The target is riboflavin synthase from Chlorobiales: MFTGIIKDVGRVRGVTRRQGGLRLRVEYSNTTEFSNLSVDESISINGVCQTVVALGEGWFEVDTVEETLAKTTLGSLQNGALVNLERALRPLDRLGGHFVLGHVDCAATVLEIRELGSSREFWIAFPEAFSPFIVSAGSITIDGISLTVAKLKEQLFAVAVIPFTFAHTTINELRPGRQVNLEFDILGKYVARQLGNASSSGQSDSKISETWLQEHGF

The starting design is a 93-residue minibinder: MSEEEEEEERRKKLLEAYKTLKDNARKRLEDLEEAIEMLEEEIERMEEEEDEDDEEAREELEETKELLESFKEGYKKYKKAYKDLKREIKKLQ

Folding the sequences together gives this model.
């Protein structure tokens, strides 16, 4: 489990084709946060949950399967690319952000970036199929960053990015046309389920199914 | 595993899921309450300093009011979800 509070901006230093996927080597710079990584620990890379398989001084490696490469921006990473890093929550960690599984729902396109005084407004296009999962004033994860939906239209939403987040994440590298990983808030998915049940001719199934649990990482 | 053991394990998983969602909803409501208060204070300040000839200031005030209403609508939805989750948890306990 993650929070969407980015702890480092890492850099891809190796992309090696393996049977059934890629091995990624990622350098980190925040040694205070990452010097005690363990093999088998979960780490978020641009919002994609991956398992550490190897370690060295200032770096770790993960194996990324083809399904993940096809569904996320991880398949487009090249040497030198910057990535947002977050370690999975530990029992004593303080919570911030929101509940983030690290299960990317889709890749989406940055359409426009507007300057608003000291902050920036990022407009993101998303596939129509995901419209029910976005809630105004709700949380969303963009490349592993927990952000609040400030404005919402049919197939577009906007987030406001404060200077700290802009300076300390890869969001400062984004330009119109760039792809980002989206994970919709699990609470928004629950709200969407409740609204759909209420409108289905009085037949209400407020219970969460086993299928829903599996789809959402429980 | 017997059918009874499978049913109890399913109940525990479902209870865990509802508790996680409830805690997320509570956190979101707390954050929204703070954000709404900050927006209301900002709007009051902007209205006290309003210059009718400053079109940028008037547009910024209007956008801030729209954001406030958006957050209030979100708050209502999460409040309803929170109450529903509490009810579902009680049924499983």
């Amino acid at each position: 489990m993650f929070t969407g509070i980015i702890k480092d901006v890492g850099r891809v230093r190796g992309v090696t084709r393996r049977q059934g996927g890629l091995r990624l080597r990622v350098e980190y710079s925040n040694t205070t946060e990452f010097s005690n990584l363990s093999v088998d620990e979960s780490i978020s890379i641009n919002g994609v949950c991956q398992t550490v398989v190897a370690l060295g001084e200032g770096w770790f490696e993960v194996d990324t399967v083809e399904e993940t490469l096809a569904k996320t921006t991880l398949g487009s990473l090249q040497n030198g690319a910057l990535v947002n890093l977050e370690r999975a929550l530990r029992p004593l960690d303080r919570l911030g952000g929101h509940f983030v599984l690290g299960h990317v729902d889709c890749a989406a396109t940055v359409l426009e970036i507007r300057e608003l005084g000291s902050s920036r407004e990022f407009w993101i296009a998303f596939p129509e199929a995901f419209s029910p999962f976005i809630v105004s004033a709700g949380s969303i994860t963009i490349d592993g960053i927990s952000l609040t939906v400030a404005k919402l239209k049919e197939q577009l939403f906007a987030v406001a990015v404060i200077p700290f987040t802009f300076a300390h994440t890869t969001i400062n590298e984004l330009r119109p046309g760039r792809q980002v990983n989206l994970e919709f808030d699990i609470l928004g998915k629950y709200v969407a389920r409740q609204l759909g049940n209420a409108s289905s001719s009085g037949q209400s199934d407020s219970k969460i199914s086993e299928t829903w649990l599996q789809e959402h990482g429980f | 595993m017997s059918e009874e053991e499978e049913e109890e394990e399913r109940r525990k998983k479902l209870l865990e899921a509802y508790k996680t969602l409830k805690d997320n909803a509570r956190k979101r409501l707390e954050d929204l309450e703070e954000a709404i208060e900050m927006l209301e204070e900002e709007i009051e300040r902007m209205e006290e300093e309003e210059d009718e000839d400053d079109e940028e200031a008037r547009e910024e005030l209007e956008e801030t009011k729209e954001l406030l209403e958006s957050f209030k609508e979100g708050y209502k939805k999460y409040k309803k979800a929170y109450k529903d989750l509490k009810r579902e948890i009680k049924k499983l306990q």

The site centres on a helical stretch of the target bearing I186, L187, Y190, V191 and Q194. Around it lie the target's F99, its V135 to S139 segment and its C-terminal tail, from S204 to F218. Below, residues belong to the binder unless marked as the target's. All structures and outcomes are computed, with each verdict resting on a predicted interface's score rather than an experiment.

What happens when helix 1 takes the swaps Y18W/R28Y/L32M? The variant is predicted to bind worse than the start, which remains the running best. The swaps add aromatic bulk and remove a positive charge, but neither design is placed reliably on the target, so contacts cannot explain the difference.

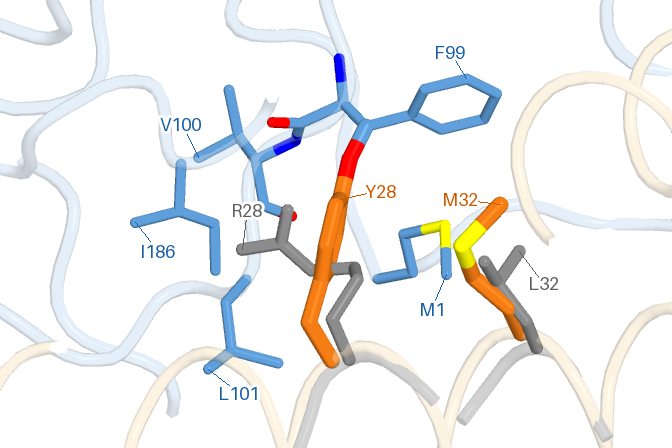
R28Y and L32M near target F99, V100 and I186, with the old binder laid onto the new pose, old side chains gray, new ones orange and target residues blue. The close-ups each come from a single predicted structure, whose polar contacts are dashed; the description keeps to bonds found in a majority of the models.

How does L14V/Y18R/Y78W fare? It is inferior to the start by the score and is dropped. Helix 1 gets a smaller hydrophobic residue and a new charge, and helix 2 a larger ring. The binding arrangement stays uncertain, leaving the cause open.

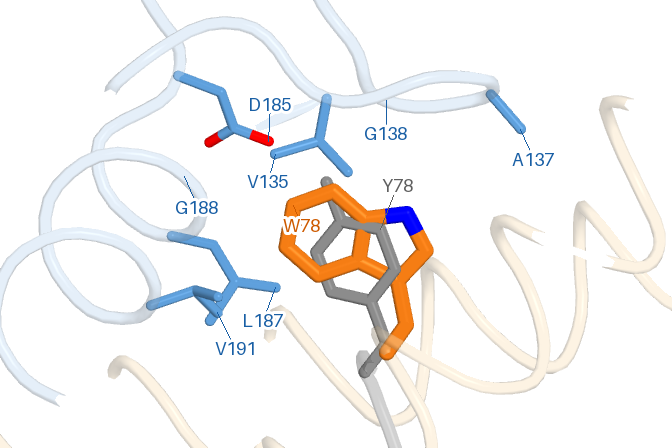
Y78W beside target V135, G138, L187 and V191.

What does E88N do near the end of helix 2? This variant is predicted to bind better and becomes the running best. The binder now has a well-defined position, with N88 hydrogen bonding to target S206. A neutral amide can both donate and accept hydrogen bonds, which may suit this spot better than a carboxylate.

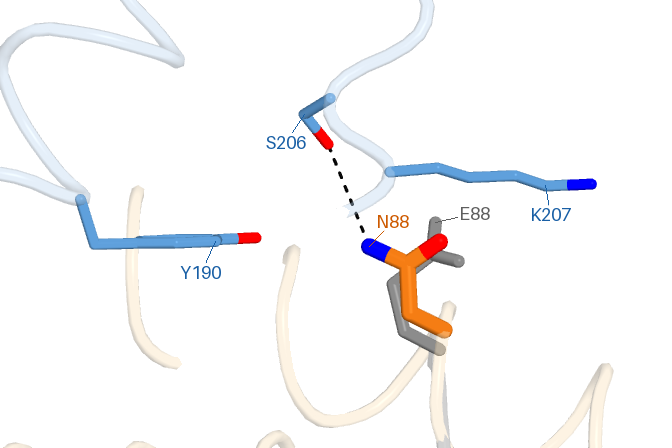
E88N with target Y190, S206 and K207.

What comes of Y18Q in helix 1? The variant is expected to be a far weaker binder and is discarded. Y18 rests against target I208 and hydrogen bonds to its backbone, whereas with glutamine the binder has no dependable placement. Glutamine can form hydrogen bonds too, so the ring's reach and packing surface probably matter.

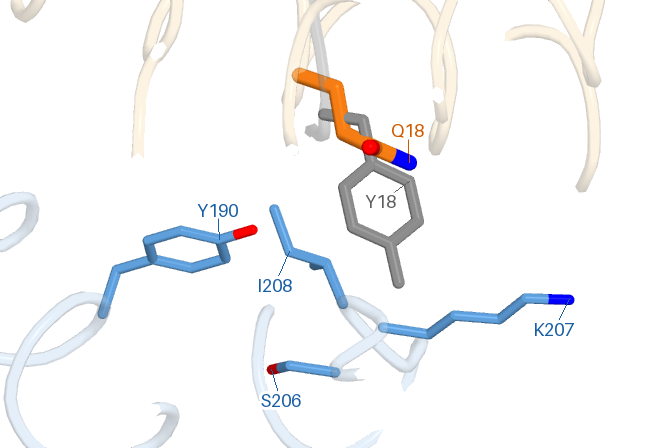
Y18Q near target Y190, S206 and I208.

How does R10Y/N24V, also in helix 1, compare? It is about level by the score, so the running best stands. R10's salt bridge to target E210 gives way to a tyrosine that lies against target E210 and L213 and hydrogen bonds to the target's I208 backbone. V24 keeps N24's contact with target L187 but loses target F99. Gains and losses may cancel.

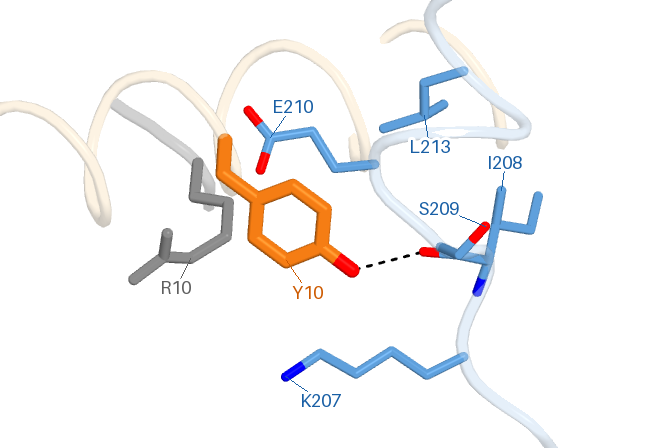
R10Y beside target I208, E210 and L213.

What about R10L/Y18I/A25V along the same helix? This variant is predicted to bind far worse and is set aside. Its position on the target becomes uncertain. Leucine cannot make R10's salt bridge, isoleucine cannot make Y18's hydrogen bond, and valine adds bulk where A25 meets target L187. Y18Q makes the lost tyrosine a plausible cause, though no swap is isolated here.

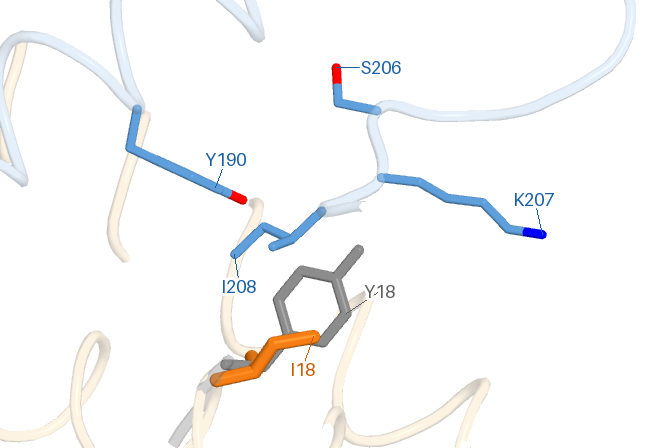
Y18I with target Y190, S206 and I208.

What is the effect of A81S in helix 2? The variant is far inferior by the score and is not kept. A81 sits against target Y190, and with serine the complex is no longer predicted with confidence. The likely cost is burying a hydroxyl in a close, nonpolar contact.

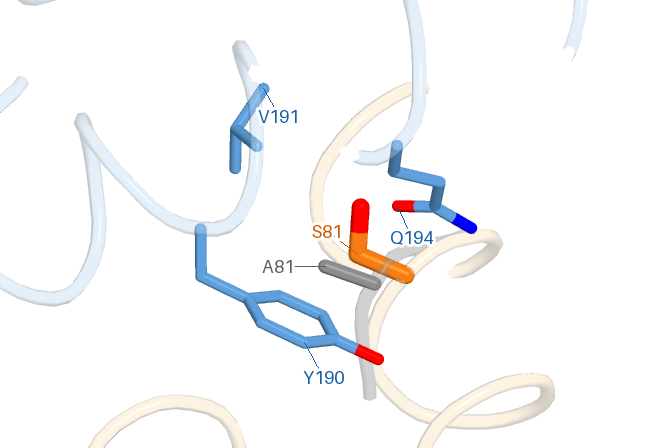
A81S near target Y190, V191 and Q194, with the variant laid onto the earlier design's pose.

How does helix 1 respond to L14F/N24L? The variant is expected to be a stronger binder, and both swaps join E88N in the running best. L14 touches target I208 and L213, while the broader F14 also covers target S209 and E210. L24 keeps N24's partners, target F99 and L187, but offers these greasy residues a nonpolar surface. Either swap could account for the gain, which comes despite T20 losing contact with target F99.

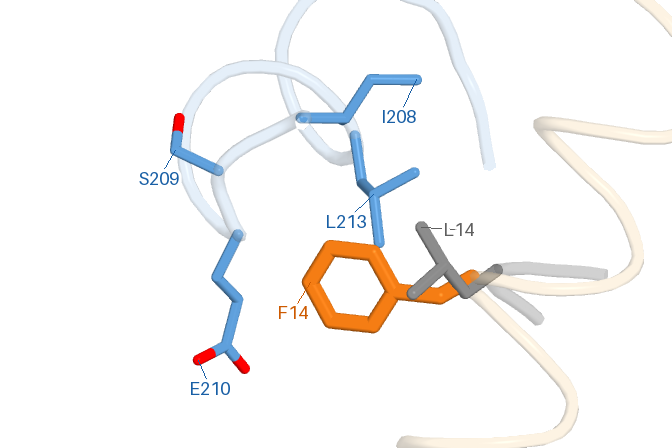
L14F among target I208, S209, E210 and L213.

What does R10K/Y18M/T20F do in helix 1? It is predicted to bind worse, leaving the running best unchanged. F20 reaches target F99 as well as T20's partner, target F218. However, K10 only grazes target E210, without the salt bridge, and M18 loses the tyrosine's hold on target I208. Those losses seem to outweigh the extra packing.

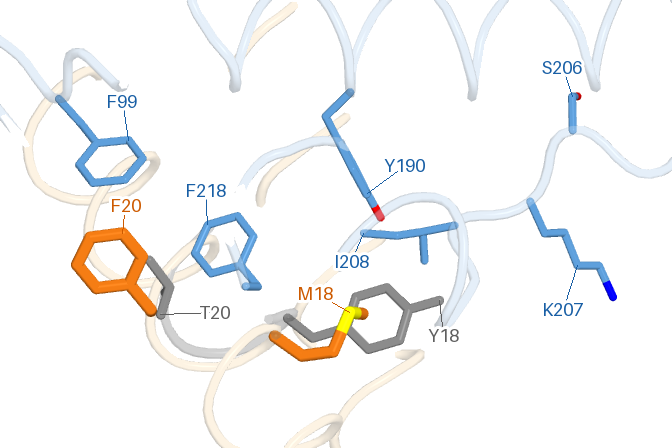
Y18M and T20F with target F99, I208 and F218.

Where does F14L/Y18F stand? It is inferior by the score and is dropped. Back as leucine, position 14 gives up its broad contact and just brushes target L213. F18 still leans on target I208 but lacks the hydroxyl to bond with its backbone. Both swaps plausibly loosen helix 1's grip on the tail.

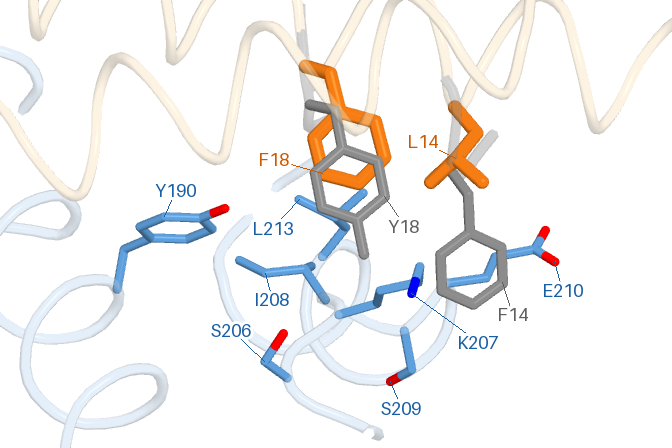
F14L and Y18F near target S206, I208 and L213.

What happens with F14Q/A25V/K80Q, spread over both helices? The variant is expected to be a weaker binder and is not carried forward. Q14 trades the ring's packing for a hydrogen bond to the target's I208 backbone. V25 presses more fully on target L187 than alanine does, but position 80 loses its backbone hydrogen bond to target Q194, and D84 loses its bonds to target Y190 and S206. The new contacts apparently fail to compensate.

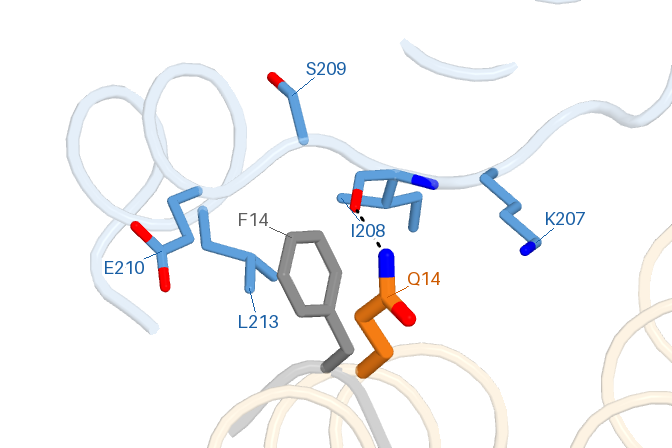
F14Q beside target I208, E210 and L213.

How does R10V/L21V/L24F fare in helix 1? It is predicted to bind worse, so the running best holds. V10 forfeits the salt bridge. L21 spans target I186, Y190 and W212, of which the shorter valine reaches only the first. F24 retains target F99 but loses target L187. Every swap sheds contact, so the cost cannot be assigned to one.

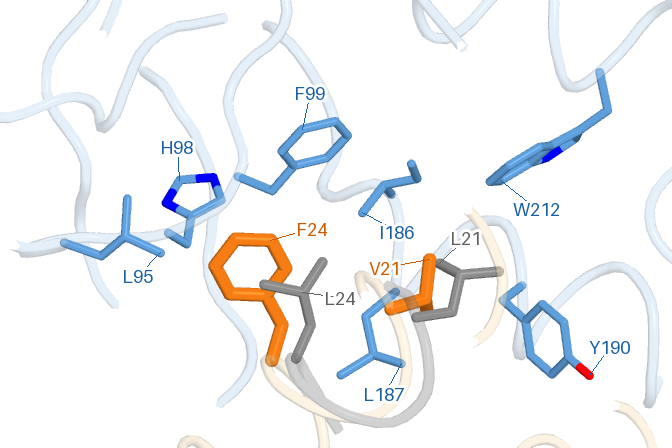
L21V and L24F among target F99, I186, L187, Y190 and W212.

What follows from L21K/N88Q, with one swap in each helix? The variant is far inferior by the score and is discarded. It no longer docks reliably. Lysine brings a charge to L21's hydrophobic niche, while the longer glutamine may disturb the hydrogen bond N88 now makes with target Y190. The charge is the likelier problem, but neither swap is tested alone.

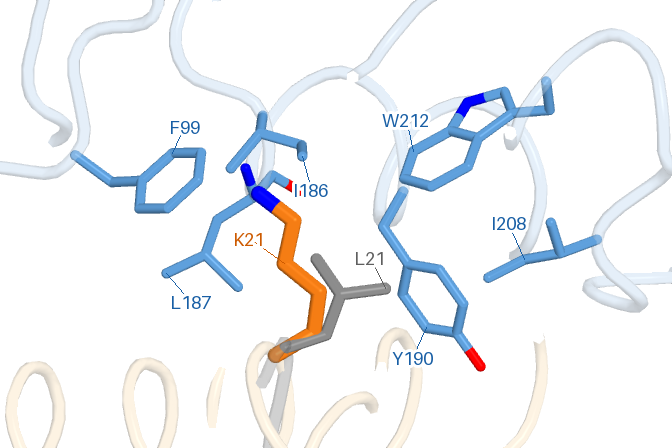
L21K near target I186, Y190 and W212, with the variant laid onto the earlier design's pose.

What about K13Y/K27G/R28K in helix 1? This variant is predicted to bind better, and all three swaps enter the running best. K13 hardly reaches target L213, whereas Y13 lies across target E210, L213 and F218 and hydrogen bonds to the last one's backbone. G27 gives up only a glancing contact with target G97. K28 loses R28's salt bridge to target D185 and its packing on target L187, but keeps a hydrogen bond to target S139, adds one to the target's A137 backbone and touches target G138. The tyrosine is an attractive explanation, though its share is unknown.

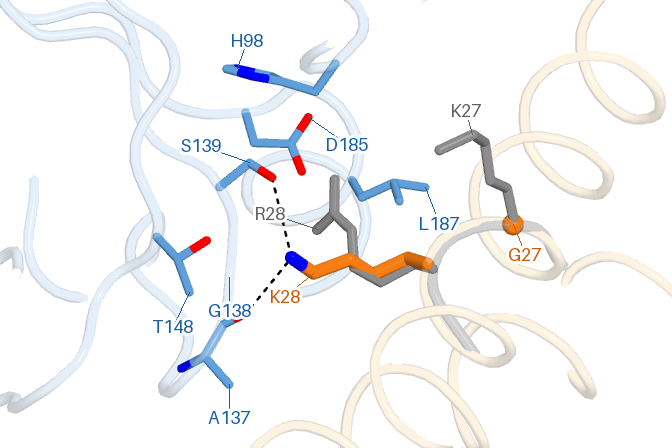
R28K and K27G with target A137, G138, S139 and D185.

How does helix 2 respond to E63M/L85F? The variant is expected to be a much weaker binder and is set aside. Position 63 stays at the fringe, near target K151. F85 keeps L85's contact with target Y190 and adds target L187, but L21's packing and N88's hydrogen bond with target Y190 both disappear. The larger ring may crowd its neighbours away.

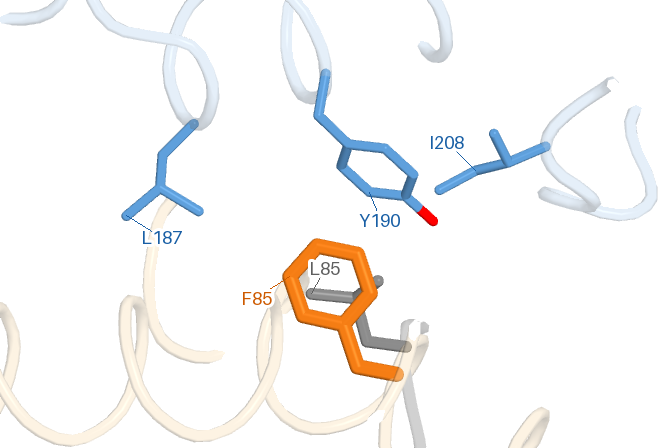
L85F beside target L187, Y190 and I208.

What does Y13M/L21K/Y78Q do across the two helices? It is predicted to bind far worse and is dropped. No trustworthy placement remains. The swaps remove Y13's ring from the tail, put a charge at position 21, and take away the ring with which Y78 covers target V135, G138 and L187. Both variants containing L21K suffer badly, which suggests, without proving, that this position needs to stay nonpolar.

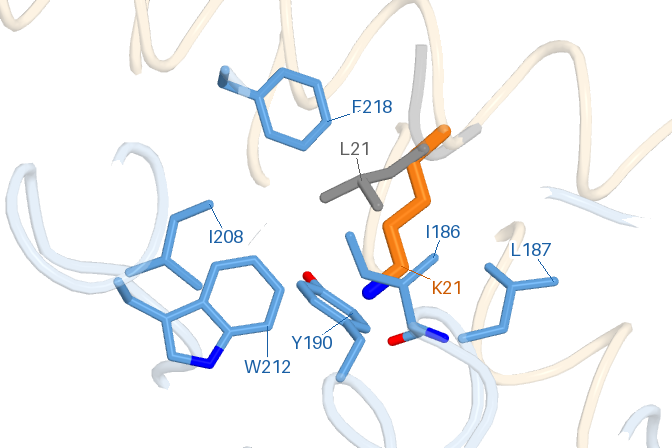
L21K near target I186, Y190 and F218, with the variant laid onto the earlier design's pose.

Where does R58K/F71H/K80A, in helix 2, stand? It is superior by the score and becomes the running best. Position 58 has no lasting contact before or after. H71 keeps F71's contact with target A137 but loses target T148, and A80 skims target Q194, where K80 no longer holds steadily. These changes explain little, although new packing of K77 on target V191 and D84 on target Y190 may contribute.

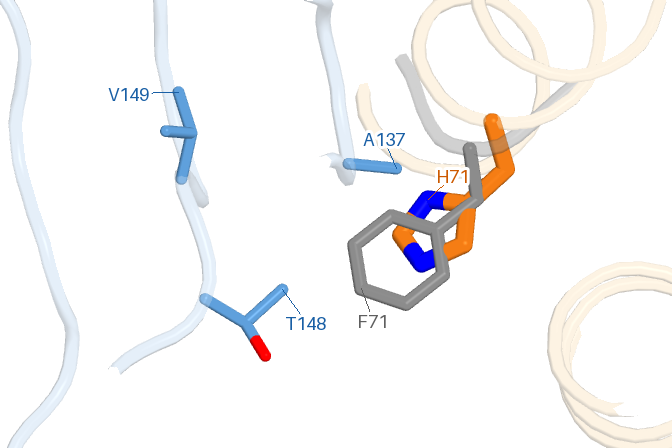
F71H with target A137, T148 and V149.

What comes of K77T in helix 2? The variant is expected to be a stronger binder, and the swap is kept. Both side chains rest on target V135 and V191, but compact, uncharged threonine may suit these valines better. Elsewhere, A25 gains contact with target L187 and E73 with target S136, while Y18's hydrogen bond moves from the target's I208 backbone to target S206. D84 loses its bond to that serine and its packing on target Q194, so the effect may partly reflect a wider adjustment.

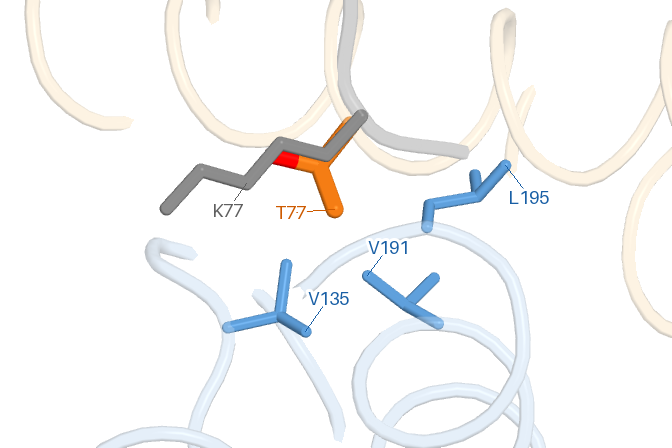
K77T beside target V135, V191 and L195.

The best design overall carries K13Y/L14F/N24L/K27G/R28K/R58K/F71H/K77T/K80A/E88N and is predicted to bind far better than the start: MSEEEEEEERRKYFLEAYKTLKDLARGKLEDLEEAIEMLEEEIERMEEEEDEDDEEAKEELEETKELLESHKEGYKTYKAAYKDLKRNIKKLQ

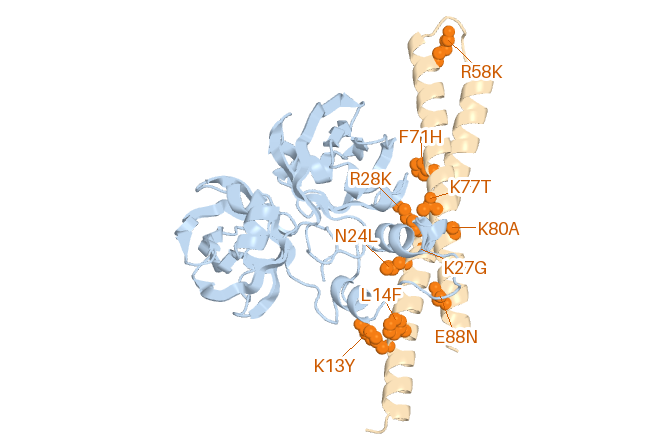
The whole final complex, with the target pale blue, the binder pale orange and side chains that differ from the start as orange spheres.

For this target, the predictions favor aromatic side chains on helix 1 facing the tail: tyrosine at 13, phenylalanine at 14 and tyrosine at 18, together covering target I208, L213 and F218, with R10 pairing with target E210. Y18 has the firmest support of these, since every variant replacing it is inferior by the score, including a lone swap. Leucines at 21 and 24 suit the hydrophobic patch of target F99, I186, L187 and Y190, though that evidence comes from combined swaps.

On helix 2, the predictions favor a close fit around target Y190: small, nonpolar A81, medium-sized L85, and hydrogen bonds from D84 and neutral N88. Compact T77 and aromatic Y78 cover the surface around target V135. The things to avoid are a hydroxyl at 81 and loss of the tyrosine at 18, and, less certainly, a charge at 21, extra bulk at 85 or a smaller side chain at 14.